# Shaping a nanobody interface against lysozyme M1

A binder that covers a mixed protein surface has to shield aromatic and aliphatic groups from water without leaving the polar groups among them short of partners. The site considered here poses this problem, with tyrosines, tryptophans and prolines lying beside amides and basic side chains. It belongs to lysozyme M1, a GH25 family 1,4-beta-N-acetylmuramidase from Allisonella, and the sequence shown may be a single domain of that protein. All structures and effects on binding are computed rather than measured, and they may be mistaken.

Target sequence: MIKGIDVSKWQQNFDFKLAKELGYDFCIVRAGRTTAAGQPVMDEDFYENINGAKRAGLDVGIYYYSLATTKEIAVREADWIHKLLNSDLRNTALKSGIWIDVEDSKQAKLSPERLTSVIMAGINRLNSYGHYVGLYSSCSFFRNNVVLKNLPGYIPLWVAQYGKENTLKKLYPRKTISAWQYSDRGKIGNNTVDLNIWY

Starting nanobody (VHH): EVKLVESGGGLVQPGGSLRLSCAASGRTSDLNLIGWYRQTPGKQRDLVAGIIVGDFLVYGDSVKGRFTISRDNTKNTVYLQMNSLKPEDTAVYYCAAQTAWFGRGGAERYWGQGTQVTVSS

The two are predicted to dock like this:
Amino acid sequence: MIKGIDVSKWQQNFDFKLAKELGYDFCIVRAGRTTAAGQPVMDEDFYENINGAKRAGLDVGIYYYSLATTKEIAVREADWIHKLLNSDLRNTALKSGIWIDVEDSKQAKLSPERLTSVIMAGINRLNSYGHYVGLYSSCSFFRNNVVLKNLPGYIPLWVAQYGKENTLKKLYPRKTISAWQYSDRGKIGNNTVDLNIWY
Amino acid sequence: EVKLVESGGGLVQPGGSLRLSCAASGRTSDLNLIGWYRQTPGKQRDLVAGIIVGDFLVYGDSVKGRFTISRDNTKNTVYLQMNSLKPEDTAVYYCAAQTAWFGRGGAERYWGQGTQVTVSS
Repeated sequence: MIKGIDVSKWQQNFDFKLAKELGYDFCIVRAGRTTAAGQPVMDEDFYENINGAKRAGLDVGIYYYSLATTKEIAVREADWIHKLLNSDLRNTALKSGIWIDVEDSKQAKLSPERLTSVIMAGINRLNSYGHYVGLYSSCSFFRNNVVLKNLPGYIPLWVAQYGKENTLKKLYPRKTISAWQYSDRGKIGNNTVDLNIWY
Repeated sequence: EVKLVESGGGLVQPGGSLRLSCAASGRTSDLNLIGWYRQTPGKQRDLVAGIIVGDFLVYGDSVKGRFTISRDNTKNTVYLQMNSLKPEDTAVYYCAAQTAWFGRGGAERYWGQGTQVTVSS
């Protein structure tokens, strides 16, 4: 199992070299989100964070915060991420994956069936460009707001559940559960940061 | 490590057909994607067709309905059948594979050397 972190603009001036020294080997960096109108908003520290992690010798991945409540918005998000991958990141190996963060309260208001179809539209769009992508959410969100049986089993899951175990992994042994976010209270230097295990 | 060797490129008239082959060797059991990209001078490599984990097939919009990707697991070979070729299909075609994310720092992507396809009237 490999230890890692995830960061966004909320980790101002993060010390990636210290993270590497402490035995963290990967960093998943927030690329941004879209507005309610579907326009992309880059995370204001995205380039600082991804370049800092690369310079420190960390394997990198990205995630984006999805606000999609319709298939059209999910596709717009996917098209934005494709443009990023094909331009600024075209020469960056994303060894720690590309992740769709599904946790927004507006998404939680959809039926699980409707939200799952919206999520799949985004995944299918990214796949059509040749990008393999996974989903991040909390254990409870996956159980209550997503119809996991309607997600193909090859789609990797990154599960947030803070504590001593990942119960989603026990409940769904046939799902591809690649990573566990086990704490949102890690301390590295002056920053609080999310802590992860890659299985 | 994954090694990829393309063959089957060449010169063909518009409306013609070619079949590209990509022989894969090395660590091929854990692939997130294997498929074909193409590149014209001064442009980025674009996905032509791919096989994603779980045998899901994807095609670029400009080739859908004309190109077919398939594979022969007994020979570890991926094929691209290109029909109804157009001058716009002229490019260097690259076989590409991406290994799975888990393990040593996530997925790595490997490229073949490329094979030229020229469609000339």

Numbering runs sequentially along each chain and follows no antibody scheme. Each variant is made from, and compared with, the best design so far, called the current lead.

## CDR3 beside the target's Lys95

The first substitution, A107F, enlarges a CDR3 alanine that only grazes the target's Lys95. Predicted affinity decreases, and the starting design remains the lead. The variant cannot be placed reliably on the target, so any explanation is tentative, but a phenyl ring may be too bulky here.

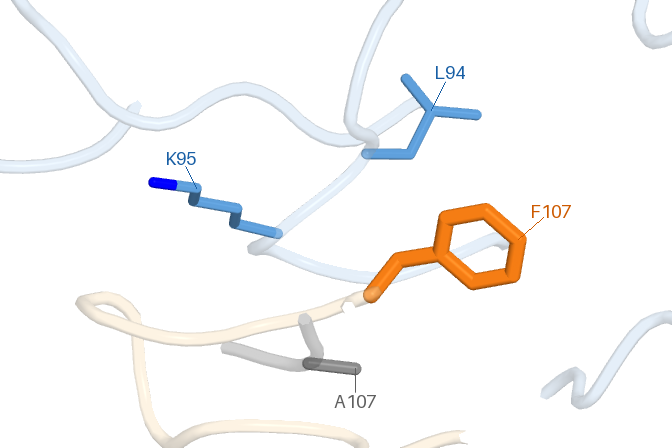
A107F is shown with the old side chain in gray, the new one in orange, and the target's Leu94 and Lys95 in blue. The close-ups each come from a single predicted structure, whose polar contacts are dashed; the discussion ignores those that don't recur across predictions.

## CDR2 and CDR1 around the target's Asn127, Tyr132 and Tyr154

V53F introduces an aromatic ring where the binder's Val53, in CDR2, rests against the target's Tyr132 and Tyr154. The substitution is expected to reduce affinity sharply and is discarded. No dependable binding geometry emerges, possibly because the space beside these tyrosines fits only a compact side chain.

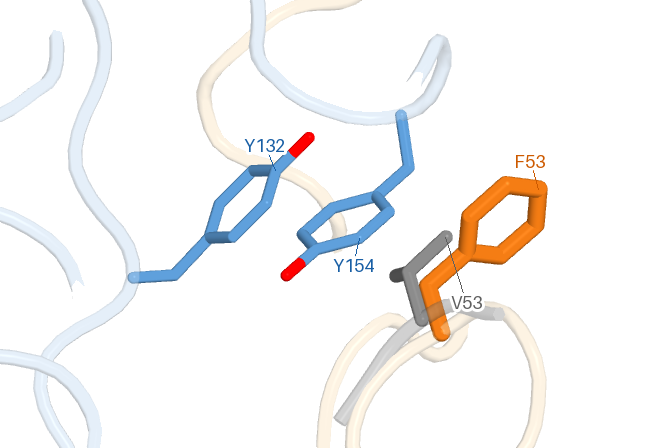
V53F, overlaid on the earlier design's pose, is shown with the target's Tyr132 and Tyr154.

Another CDR2 variant combines I52W with F56S. The binder's Ile52 touches the target's Asn127, Tyr132 and Tyr154, while Phe56 lies against its Pro152 and Tyr154. The pair is predicted to destabilize the complex severely, and the lead stands. The binding mode is uncertain, and crowding by the indole, loss of the phenyl ring, or both could be responsible.

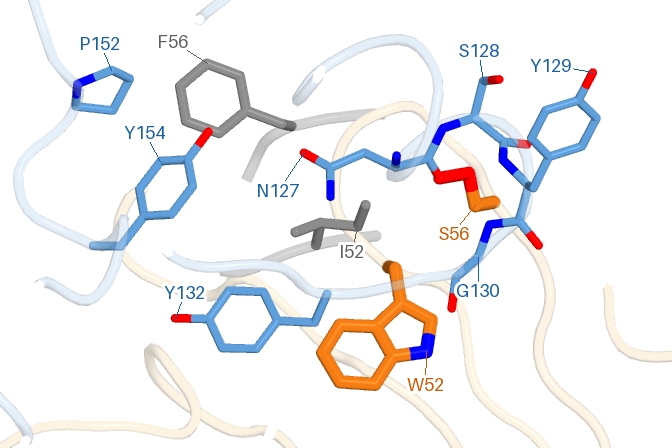
I52W and F56S appear among target residues including Asn127, Tyr132, Pro152 and Tyr154.

V58T exchanges a methyl group for a hydroxyl on a CDR2 residue that contacts the target's Asn127. Predicted affinity increases, making this variant the current lead. Thr58 keeps that contact, and the binder's framework residue Asp61 gains a salt bridge to the target's Arg125. Threonine plausibly suits this polar helical surface while preserving valine's shape, although the benefit may partly come through the salt bridge.

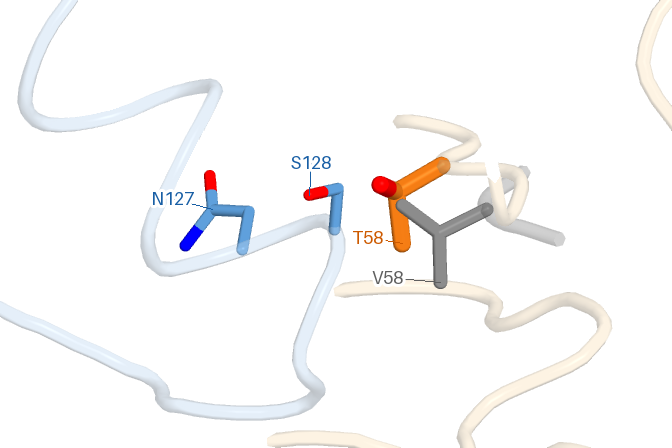
V58T is shown beside the target's Asn127 and Ser128.

I52W is next paired with N32M in CDR1. The binder's Asn32 meets the target's Tyr132, which Ile52 also touches along with Asn127 and Tyr154. A large decrease in predicted affinity follows, and neither substitution is kept. The nanobody again has no well-defined placement. Tryptophan at position 52 is the common suspect in these paired variants, but it is not tested alone.

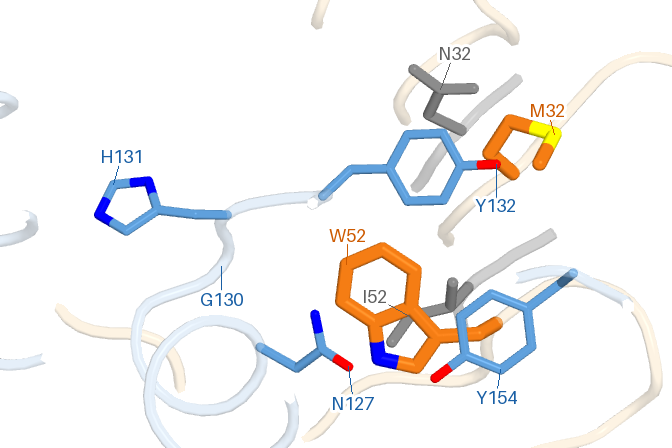
I52W and N32M are drawn with target residues including Asn127, Tyr132 and Tyr154.

I52L and F56Y together alter the branching of the side chain facing the target's Asn127, Tyr132 and Tyr154, and add a hydroxyl to the ring facing its Pro152 and Tyr154. This variant is expected to enhance affinity, and both substitutions join V58T in the lead. Leu52 retains Asn127 and Tyr154 but leaves Tyr132, while Tyr56 keeps the partners of the phenylalanine. These contacts alone do not explain the gain.

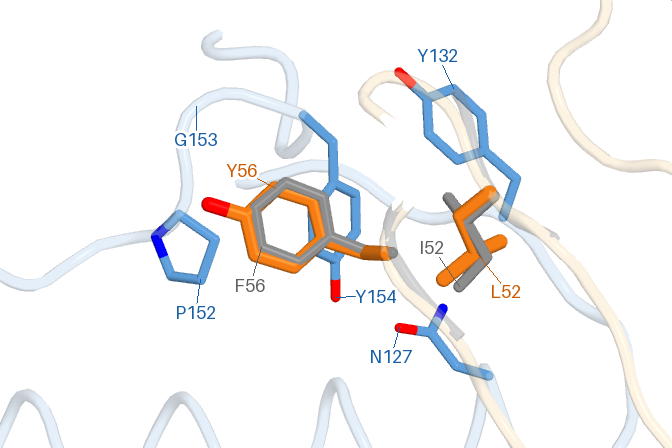
I52L and F56Y are shown with the target's Asn127, Tyr132, Pro152, Gly153 and Tyr154.

## The aromatic contacts of CDR2 and CDR3

Y56T and W101Y change two aromatic positions at once. The binder's Tyr56 covers the target's Pro152 and Tyr154, and Trp101 in CDR3 nestles among its Gly97, Trp99, Tyr132, Val133, Pro156 and Trp198. Predicted affinity decreases steeply, so the lead is unchanged.

Thr56 loses Pro152, and Tyr101 loses Val133 while forming hydrogen bonds with the target's Ser178 and the backbone of Ile98 and Tyr132. The binder's Val53 and Thr58 also lose contacts. The new hydrogen bonds apparently cannot make up for the lost interactions, although the cost cannot be assigned to either substitution.

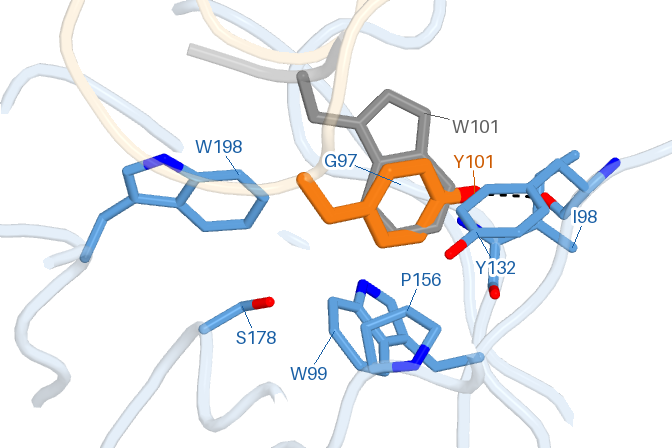
W101Y is shown among target residues including Ile98, Trp99, Tyr132, Ser178 and Trp198.

Y56F removes just the hydroxyl from the binder's ring beside the target's Pro152 and Tyr154. The reversion is predicted to destabilize the complex, and Tyr56 stays. Phenylalanine touches the same residues, so the contacts offer no explanation, but the comparison isolates a predicted benefit of the hydroxyl when Leu52 is present. A polar ring edge may be better suited to a partly exposed position.

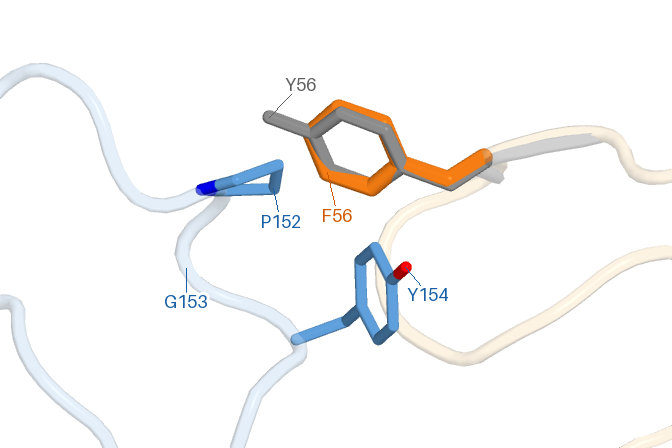
Y56F appears beside the target's Pro152, Gly153 and Tyr154.

V53L lengthens the binder's side chain against the target's Tyr132 and Tyr154. It is expected to reduce affinity greatly, and valine is retained. As with phenylalanine, no reliable arrangement of the complex is found, which suggests that this position has little room for a larger residue, whether aromatic or aliphatic.

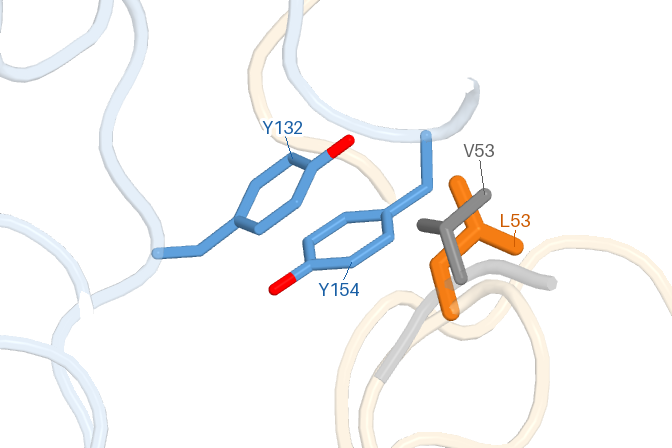
V53L is drawn with the target's Tyr132 and Tyr154.

## The interface margins and the surface around the target's Trp198

N32Y and G103R enlarge the binder's Asn32, which touches the target's Tyr132, and Gly103, a CDR3 residue that brushes its Ile2. The combination is predicted to destabilize the complex strongly and is set aside.

Tyr32 contacts both Tyr132 and Tyr154 and hydrogen bonds to the latter's backbone, whereas Arg103 only skims the target's Lys95 and Trp198. Elsewhere, the binder's Leu33 shifts from Gly130 to Tyr132, its Gln44 loses a hydrogen bond to Asn86, and its Leu47 leaves Tyr129. The local gains may therefore come at the price of unseating the framework.

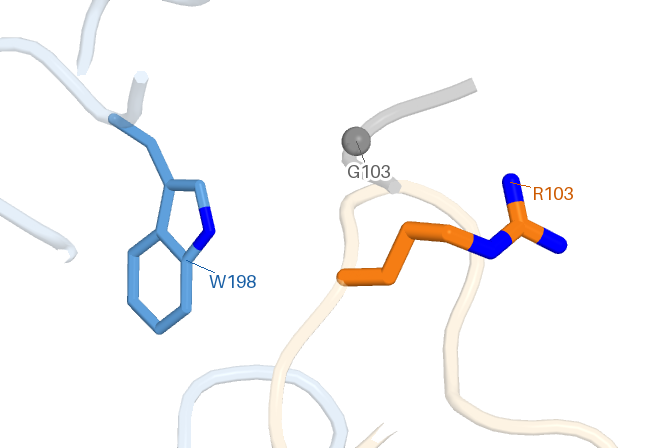
G103R is shown near the target's Trp198, with the old binder superimposed on the new pose.

Y59R places a positive charge at a CDR2 position that makes only glancing contact with the target's Ser128. Predicted affinity decreases markedly, leaving the lead as it was. Arg59 is just as peripheral, while the binder's Val53 loses the target's Tyr132 and the Trp101 backbone gains a hydrogen bond to its Trp198. Direct contacts at position 59 do not account for the result; the tyrosine may instead support the conformation of CDR2.

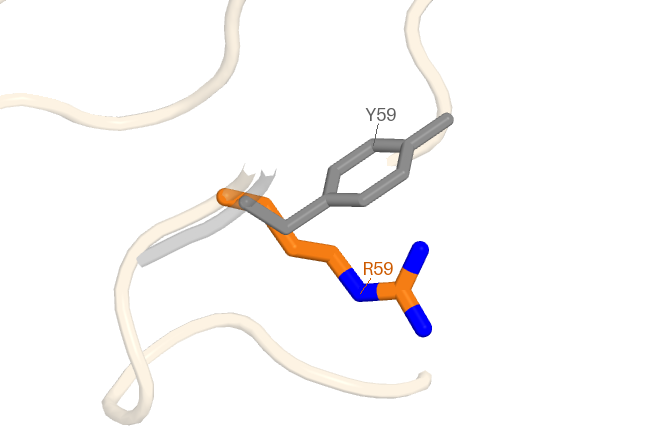
Y59R is shown with no target residue near enough to be drawn.

W101N and G103L replace the binder's indole, which spans the target's Trp99, Tyr132, Trp198 and their neighbors, and the glycine near its Ile2. A large reduction in affinity is expected, and both are dropped. Asn101 reaches only Trp198, through packing and a backbone hydrogen bond, and Leu103 finds no lasting partner. Loss of the broad nonpolar surface of tryptophan is a likely cause, though leucine may contribute.

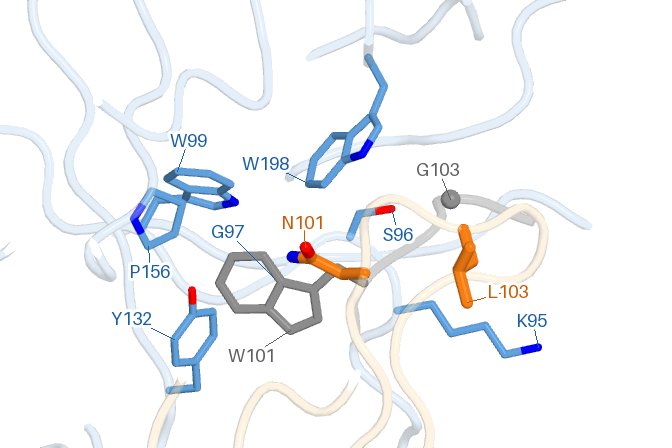
W101N and G103L appear with target residues including Lys95, Trp99, Tyr132, Pro156 and Trp198.

Y56M and R104V replace the binder's ring against the target's Pro152 and Tyr154 and a CDR3 arginine that leans on its Ile2. Predicted affinity decreases substantially, and the lead holds. Met56 keeps Tyr154 but trades Pro152 for Asn127, while Val104 makes no persistent contact. A flexible chain may cover proline less well than a flat ring, and valine may be too short to reach Ile2.

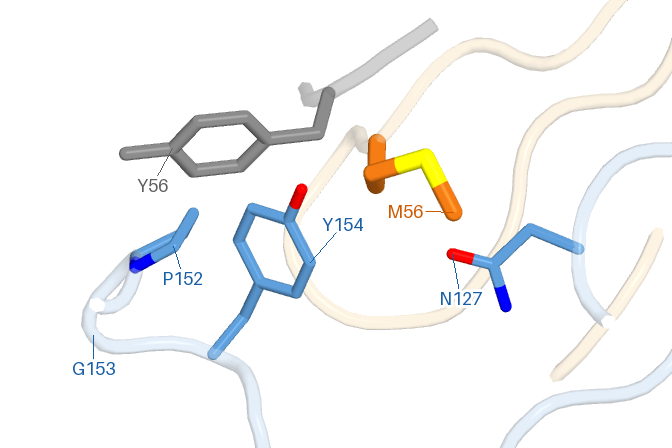
Y56M is shown with the target's Asn127, Pro152, Gly153 and Tyr154.

G103P and R109W both lie in CDR3, where Gly103 lightly touches the target's Ile2 and Arg109 hydrogen bonds to the backbone of its Gly130. The pair is expected to enhance affinity greatly, and this variant becomes the current lead.

Pro103 now sits against Ile2, whereas Trp109 loses the hydrogen bond and only grazes Gly130. The backbone of the binder's Phe102 gains hydrogen bonds to the target's Trp198 and Lys95 backbone, while Ala107 loses contact with Lys95. Proline may hold the loop in a shape suited to these bonds, but its effect cannot be separated from that of R109W.

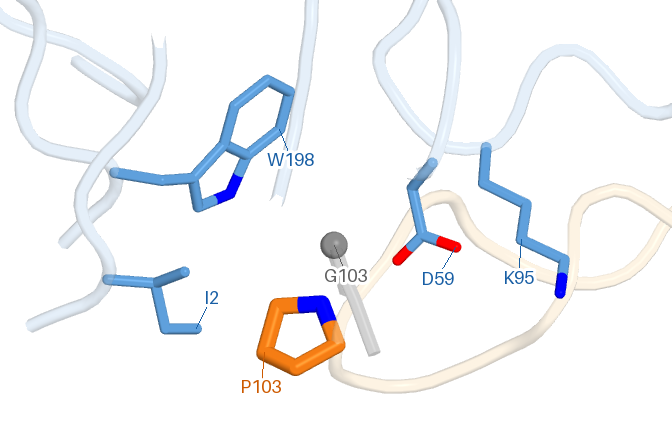
G103P is drawn with the target's Ile2, Asp59, Lys95 and Trp198.

V53L is then combined with W101D. The binder's Val53 adjoins the target's Tyr132 and Tyr154, and Trp101 now touches its Lys95 as well as the cluster around Trp99 and Trp198. This variant is predicted to destabilize the complex severely and is not adopted. It has no trustworthy binding geometry. Placing a carboxylate among nonpolar groups is probably costly, but V53L alone gives a similar outcome in an earlier lead.

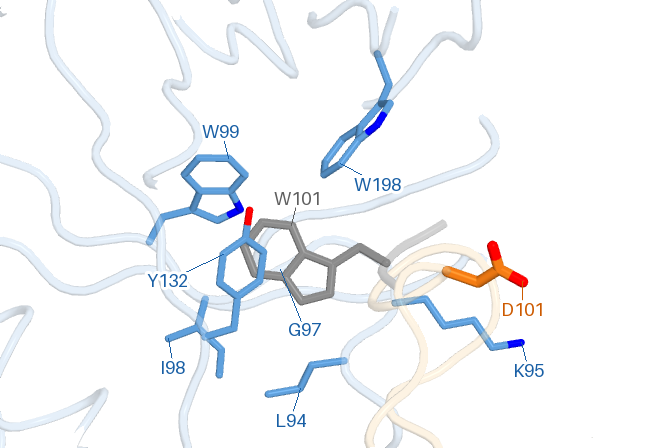
W101D, overlaid on the earlier design's pose, is shown with target residues including Lys95, Trp99, Tyr132 and Trp198.

## The interface as a whole

The best design carries I52L, F56Y, V58T, G103P and R109W. Its predicted affinity is far higher than that of the starting nanobody, and its interface is modelled with confidence.

Final sequence: EVKLVESGGGLVQPGGSLRLSCAASGRTSDLNLIGWYRQTPGKQRDLVAGILVGDYLTYGDSVKGRFTISRDNTKNTVYLQMNSLKPEDTAVYYCAAQTAWFPRGGAEWYWGQGTQVTVSS

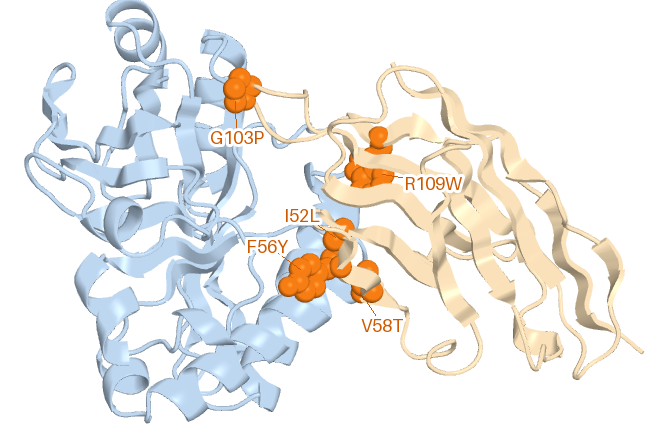
The whole complex is shown with the target in pale blue, the binder in pale orange, and side chains that differ from the start as orange spheres.

In CDR3, the predictions favor keeping Trp101, whose large ring system spans the target's Trp99, Tyr132, Pro156 and Trp198. Every variant that replaces it fares much worse, although each also carries a second substitution. Pro103 and Trp109 are favored as a pair, with proline against the target's Ile2 and the Phe102 backbone bonded to its Lys95 and Trp198.

In CDR2, the favored pattern is a medium aliphatic residue at 52, a compact valine at 53, tyrosine at 56 against the target's Pro152 and Tyr154, a small polar threonine at 58 beside its Asn127, and tyrosine rather than arginine at 59. The binder's Asn32 and Leu33 in CDR1 and its framework residues Gln44, Leu47 and Asp61 complete the interface.

The predictions argue against added bulk at binder positions 53 and 107. Less directly, they also disfavor bulk at 32 and 52 and the loss of the ring at 56. Extra hydrogen bonds do not appear to help when they come at the expense of existing packing.